User: The target is a Uma2 family endonuclease from Hymenobacter: METPAPEVSDYELERGKPRPSLNRALIQRNLLLLNAGLGADYLVLPELSLALDVQKAVPDVSVFPRGALDLSAEQISVTVVPRTAIEILSPTQVIPELLEKAKRYFAAGVQSYWMAVPDLRAVAVFSELGKYQYFYNGQTLTDPATGAEIAISQLFD
The starting minibinder is: MEVDEEFYESFLEEAEKYFEEHEDLPPDWREFVVLLKLHKFAKKHGISVDDFFDLFFRAMEELQ

Folding the sequences together gives this model.
Amino acid sequence: METPAPEVSDYELERGKPRPSLNRALIQRNLLLLNAGLGADYLVLPELSLALDVQKAVPDVSVFPRGALDLSAEQISVTVVPRTAIEILSPTQVIPELLEKAKRYFAAGVQSYWMAVPDLRAVAVFSELGKYQYFYNGQTLTDPATGAEIAISQLFD
Amino acid sequence: MEVDEEFYESFLEEAEKYFEEHEDLPPDWREFVVLLKLHKFAKKHGISVDDFFDLFFRAMEELQ
């Protein structure tokens, strides 16, 4: 007889939160599709586990210079630091956890960090702790770290 | 749509309260947390997202 309640998976343990909601899944899909325009210079990956220090991190989306990752071998977690880490804020995430995650990304050498905020239909782009820009409504998000240009209206639909 | 100046006064009071509540955070995170809390407040009063950002940036200039 199978147990009545599922155990927390390694995936959920690494993320520190439950599986993505419909809203998160949609935004993640759009992030992948819209960042595909970065062309041949970048590789855009969902849900990749990063071994930044003793504790792993799993951004919703990571952007790497193409060629930075060894695609010839299976890796459950990578030690290469992405150019950009992207998180989609959920209603259940607590602010201290987000701050600590951002600190870890920048300490590891991430050059930009995005926080997509579905309730606001907006994205905050941080180029370092203490420096950020909001993009919302009919604006076009720009990120000099990768040259990304994304219409915000397309991200949340 | 025009925002009632009486509501803006309430919005500004909430902003000051939230900034005080989070004085222990780094400035960039403090403003971000306050933005999230102010949006929740404005949404309860029927303020659109477009109007919210106008109010928020107006308040940030006044509180600096």
Where do they meet?

Model: The binder's second and third helices cover a largely hydrophobic site. Binder Trp29 sits among target Leu98, Leu99 and Met115, Phe32 meets target Met115, Val117 and Tyr134, and the third helix rests on target Leu120 and Tyr136. Every site residue is numbered 89 or higher, so lower numbers always mean the binder. All structures and outcomes here are computed predictions, untested by experiment.

User: How would leucine 35 to tyrosine and phenylalanine 53 to valine change engagement with the target?

Model: They greatly weaken predicted engagement. Both original residues touch target Leu120, so tyrosine may crowd it while valine leaves a gap, but the variant has no reliable pose to confirm this.

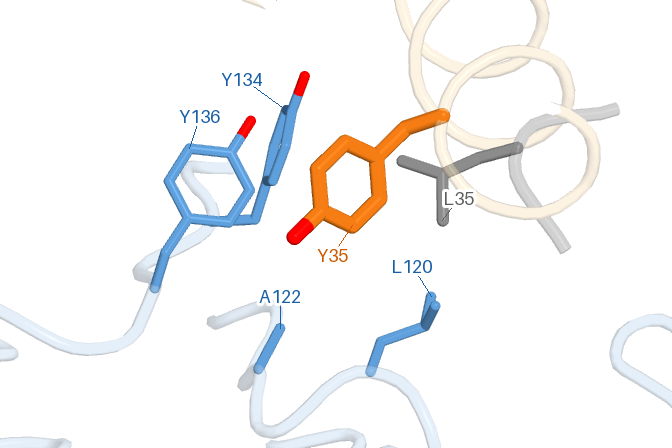
Leucine 35 to tyrosine, with the old side chain gray, the new one orange, and target residues including Leu120 and Tyr134 blue. Dashes in these pictures mark polar contacts in a single prediction; the discussion ignores those that don't recur across predictions.

User: Suppose histidine 22 to glycine, aspartate 28 to asparagine, glutamate 31 to leucine and histidine 39 to isoleucine are introduced. What happens?

Model: Predicted binding falls sharply. Originally, Asp28 touches target Tyr132, Glu31 hydrogen-bonds to it, and His39 meets Asp119 and Leu120, while His22 has no steady partner. The variant's placement is uncertain, leaving the cause open.

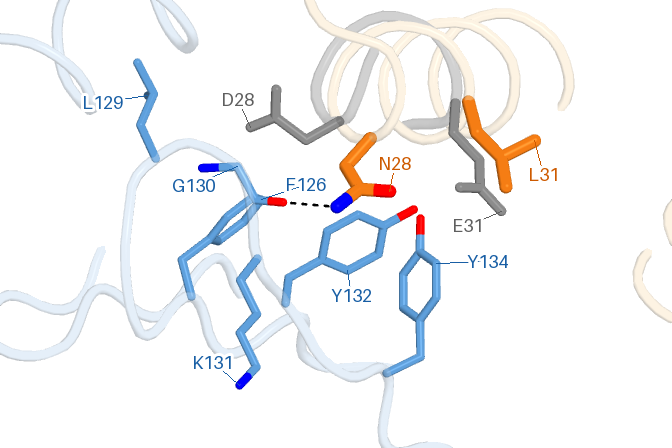
Aspartate 28 to asparagine and glutamate 31 to leucine, near target Gly130 and Tyr132.

User: Should I expect histidine 39 to glutamine, lysine 43 to glutamate and phenylalanine 53 to leucine to leave binding intact?

Model: Expect a change for the worse. Two rings that cover target Leu120 disappear, and Glu43 might repel target Asp119, which the lysine grazes. Without a dependable pose, that remains inference.

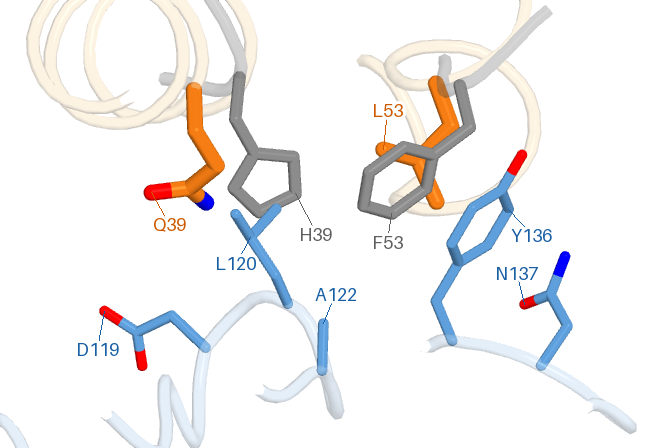
Phenylalanine 53 to leucine and histidine 39 to glutamine, near target Asp119 and Leu120.

User: How would tryptophan 29 to phenylalanine, glutamate 31 to arginine, leucine 35 to tryptophan and leucine 36 to valine affect engagement?

Model: They weaken modelled engagement. The original residues reach across the site, from target Leu89 and Leu99 to Tyr132 and Tyr134. Their replacements cannot be placed confidently, so no single mutation takes the blame.

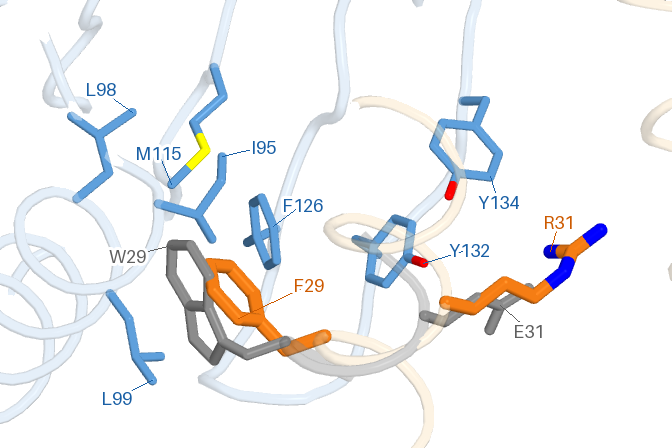
Tryptophan 29 to phenylalanine and glutamate 31 to arginine, near target Leu99 and Tyr132.

User: What happens with tryptophan 29 to leucine, leucine 35 to valine and lysine 43 to histidine?

Model: Little change is predicted, so the start remains the working design. Leu29 keeps only target Leu99 and Leu129, Val35 barely reaches Tyr134, and Glu31 loses its hydrogen bond. However, the binder shifts, bringing Phe32 onto target Leu99, Ala124 and Phe126, while His43 meets Leu120. These gains may offset the losses.

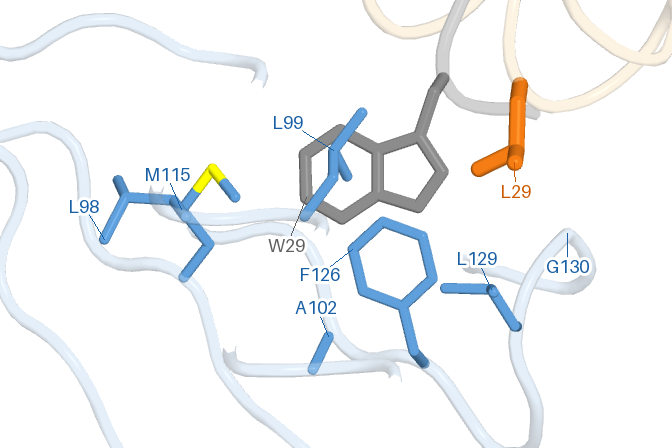
Tryptophan 29 to leucine, near target Leu98, Leu99 and Leu129.

User: Should I expect lysine 17 to arginine, leucine 35 to alanine and phenylalanine 53 to histidine to change binding?

Model: Yes, the prediction is far better, and this becomes the working design. His53 keeps target Leu120 and Tyr136 and trades Ala122 for Tyr134, which the shortened residue 35 no longer touches. Binder Phe32 leaves target Val117 and gains Ala124, Phe126 and Tyr132. Alanine may make room for both rings to settle against the target's strands. Residue 17 stays off the interface, though none of these mutations is tested alone.

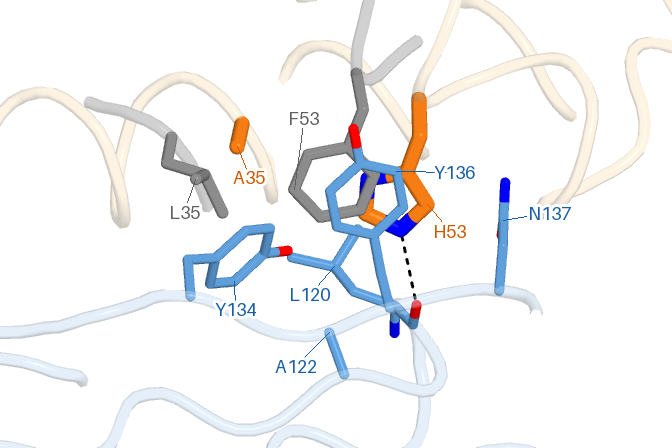
Phenylalanine 53 to histidine and leucine 35 to alanine, near target Leu120, Tyr134 and Tyr136.

User: How would aspartate 28 to glutamate, phenylalanine 32 to tyrosine and phenylalanine 57 to aspartate change engagement?

Model: Computed engagement is much weaker. Glu28 still touches target Tyr132, but Tyr32 moves away from Ala124, Phe126 and Tyr134 toward Leu89 and Val117. Asp57 hydrogen-bonds to target Tyr136, perhaps a poor exchange for phenylalanine's packing against Tyr134 and Tyr136.

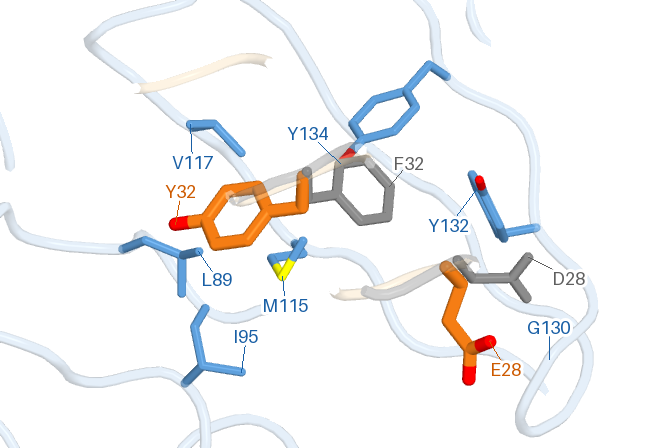
Phenylalanine 32 to tyrosine and aspartate 28 to glutamate, near target Met115 and Tyr132.

User: Suppose the mutations are tryptophan 29 to tyrosine, glutamate 31 to lysine and leucine 36 to phenylalanine. What follows?

Model: Binding is predicted to weaken. Trp29 touches target Ile95, Leu98, Leu99, Met115 and Phe126, whereas Tyr29 keeps only Leu99, possibly because its hydroxyl suits this greasy patch poorly. Lys31 loses a marginal contact with target Tyr132, and Phe36 adds Leu89.

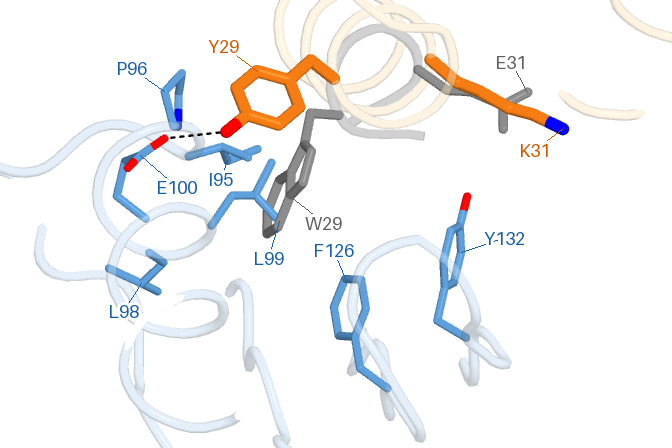
Tryptophan 29 to tyrosine and glutamate 31 to lysine, near target Leu99 and Tyr132.

User: Would aspartate 28 to asparagine with phenylalanine 32 to tyrosine leave binding intact?

Model: No, expect it to be far worse. Asn28 adds a hydrogen bond to the backbone of target Leu129, and Tyr32 keeps most ring contacts but loses Ile95. Binder Leu36 also loses target Val117. These modest differences hardly explain the drop, although burying a hydroxyl could be costly.

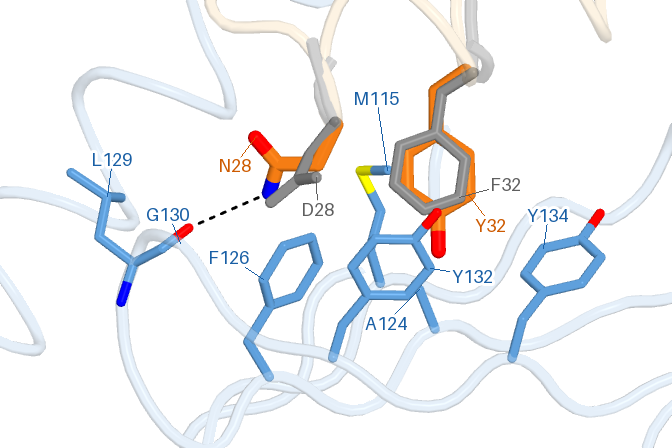
Phenylalanine 32 to tyrosine and aspartate 28 to asparagine, near target Phe126 and Leu129.

User: How would tryptophan 29 to tyrosine with phenylalanine 32 to tyrosine alter engagement?

Model: Predicted engagement drops steeply. Tyr29 again holds only target Leu99, and binder Asp28 loses target Tyr132. Tyr32 hydrogen-bonds to the backbone of target Ala124, which apparently cannot make up for the lost packing.

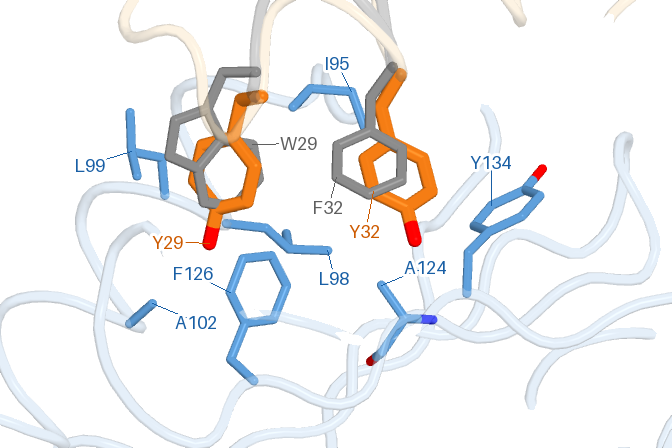
Phenylalanine 32 to tyrosine and tryptophan 29 to tyrosine, near target Leu99 and Ala124.

User: Suppose aspartate 28 to asparagine comes with tryptophan 29 to phenylalanine. What happens?

Model: Modelled binding weakens. Asn28 hydrogen-bonds to the backbone of target Gly130, but the smaller ring at 29 gives up Ile95 and Leu98, and binder Leu36 loses target Ile95 and Leu120. Thinner hydrophobic coverage may be responsible.

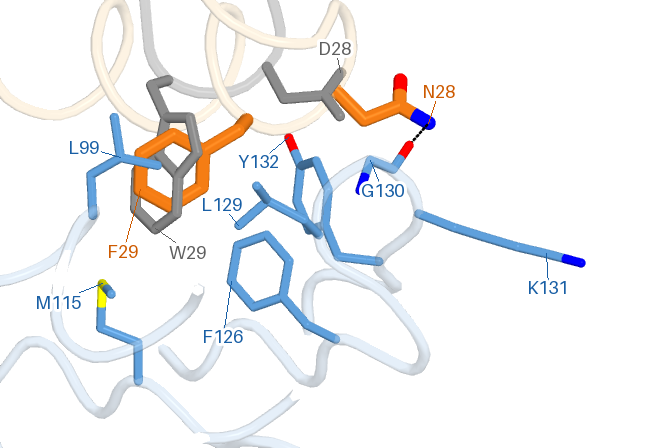
Tryptophan 29 to phenylalanine and aspartate 28 to asparagine, near target Leu99 and Gly130.

User: Should I expect glutamate 31 to asparagine and valine 33 to methionine to change binding?

Model: Expect a change for the better, and both join the working design. Met33 keeps valine's contact with target Ile95 and extends to Pro96, while Asn31 gives up a glancing contact with Tyr132. Methionine's longer, flexible side chain plausibly helps, but the two effects are not separated.

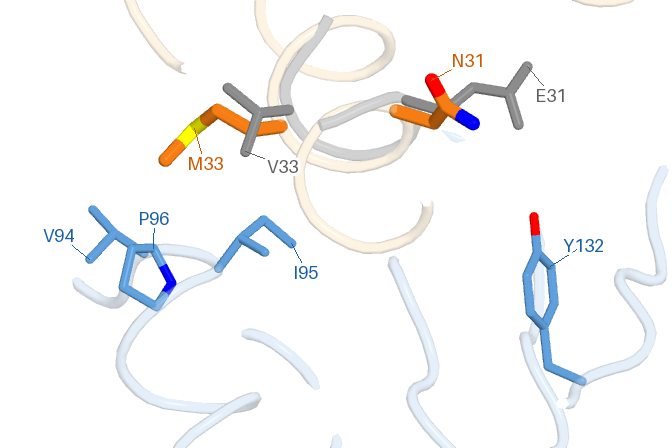
Valine 33 to methionine and glutamate 31 to asparagine, near target Ile95, Pro96 and Tyr132.

User: How would leucine 25 to tyrosine, proline 26 to aspartate, valine 49 to isoleucine and aspartate 50 to glycine change engagement?

Model: They weaken computed engagement. Binder loop residues 25 and 26 let go of target Pro96 and Leu99, and Gly50 loses a backbone hydrogen bond to Asn137. Ile49 meets target Leu120 and Arg121 as valine does, so the other mutations seem likelier causes.

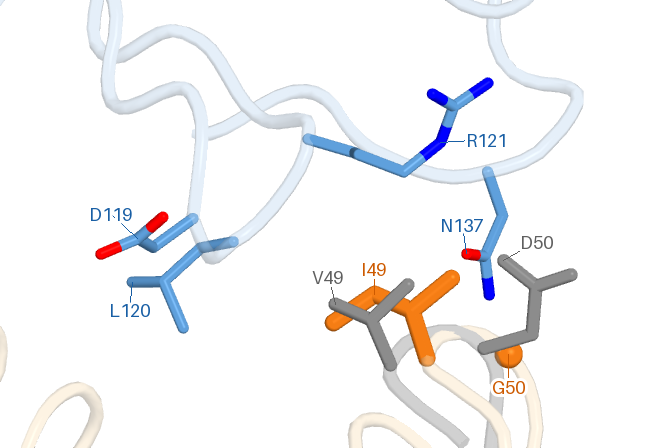
Valine 49 to isoleucine and aspartate 50 to glycine, near target Leu120 and Asn137.

User: What happens with aspartate 28 to glutamate, leucine 36 to serine and histidine 39 to tyrosine?

Model: Weaker binding is predicted. Leu36 lies against target Val117 and Leu120, whereas small, polar serine only brushes Ile95 and Leu120, probably leaving hydrophobic surface uncovered. Residues 28 and 39 keep their partners, but the binder's loop loses target Pro96 and Leu99.

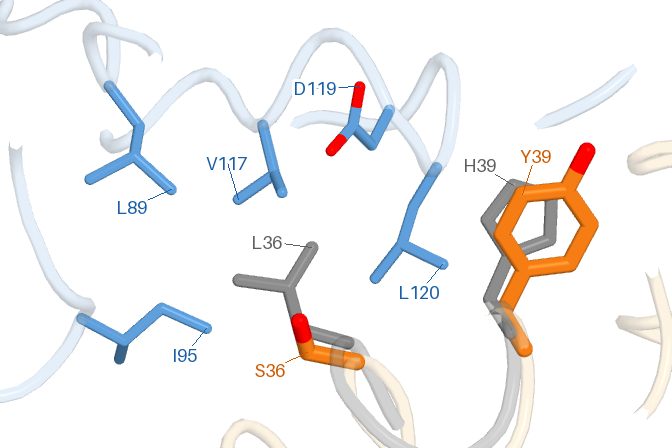
Leucine 36 to serine and histidine 39 to tyrosine, near target Val117 and Leu120.

User: Would proline 27 to glycine, tryptophan 29 to phenylalanine, histidine 39 to glycine and leucine 55 to alanine leave binding intact, or change it?

Model: They improve predicted binding, giving a new working design. Phe29 drops target Ile95 and Ala102 but gains Leu129. Gly27 grazes target Gly130, and neighbouring Asp28 now makes a backbone-to-backbone hydrogen bond with that residue. Gly39 largely releases target Leu120, and residue 55 stays out of contact. Replacing rigid proline may let the loop settle closer, which could explain why Phe29 fares better in this combination.

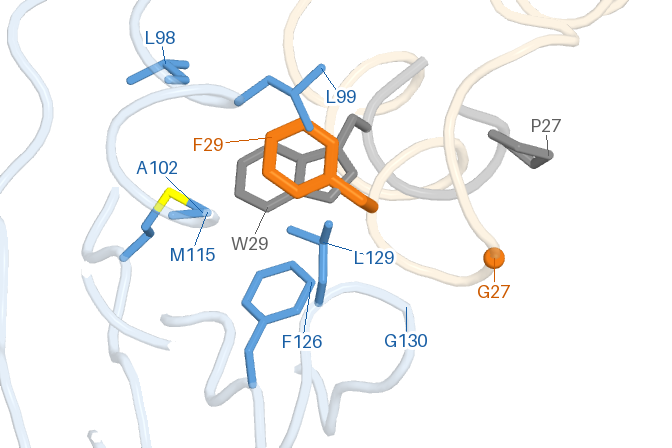
Tryptophan 29 to phenylalanine and proline 27 to glycine, near target Leu129 and Gly130.

User: How would aspartate 28 to glutamate and lysine 37 to arginine change engagement?

Model: They weaken predicted engagement. Arg37 touches target Ile95 as lysine does. Glu28 retains the backbone bond with target Gly130 but lacks aspartate's hydrogen bond to the Tyr132 backbone, suggesting that the longer side chain fits less well.

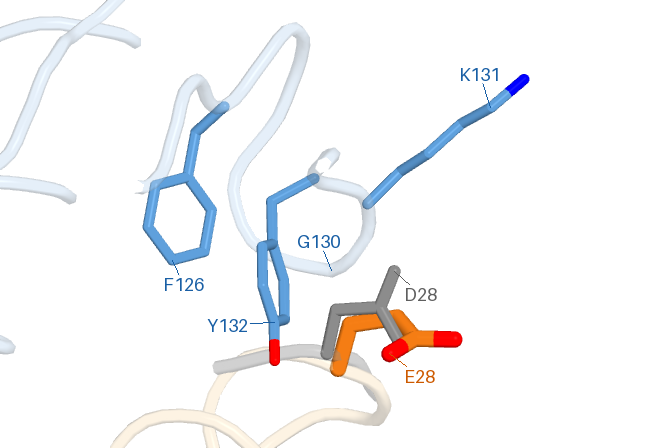
Aspartate 28 to glutamate, near target Gly130, Lys131 and Tyr132.

User: Which design comes out best, and what does this target want?

Model: The best design, predicted to bind far better than the start, is: MEVDEEFYESFLEEAERYFEEHEDLPGDFRNFMVALKLGKFAKKHGISVDDFHDAFFRAMEELQ

It carries Arg17, Gly27, Phe29, Asn31, Met33, Ala35, Gly39, His53 and Ala55, and its interface is modelled with confidence.

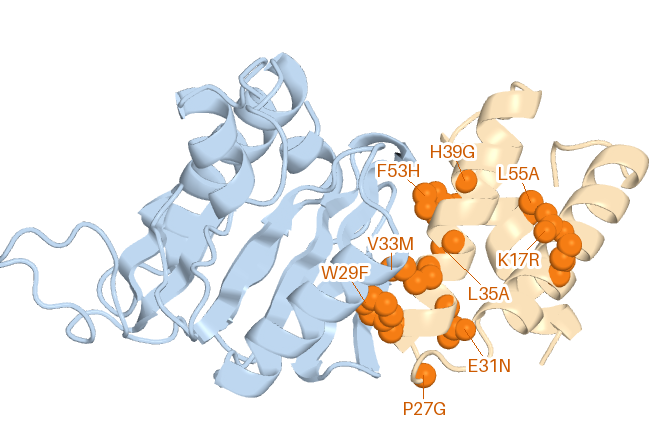
The final complex, with the target pale blue, the binder pale orange and side chains that differ from the start as orange spheres.

The predictions favor a hydrophobic face on the binder's second helix: Phe32 against target Met115, Phe126 and Tyr134, phenylalanine or tryptophan at 29 against Leu98 and Leu99, methionine at 33 against Ile95, and leucine at 36 against Val117. They also favor a small residue at 35, with His53 and Phe57 covering target Tyr134 and Tyr136. At the rim, binder Asp28 and Lys40 hydrogen-bond to the target's backbone, and Lys43 forms a salt bridge with target Asp119.

They disfavor tyrosine at 29 or 32, bulky aromatics at 35, and replacing Asp28 or Leu36. Every variant combines mutations, so these preferences are inferred from recurring patterns and may depend on neighbouring residues.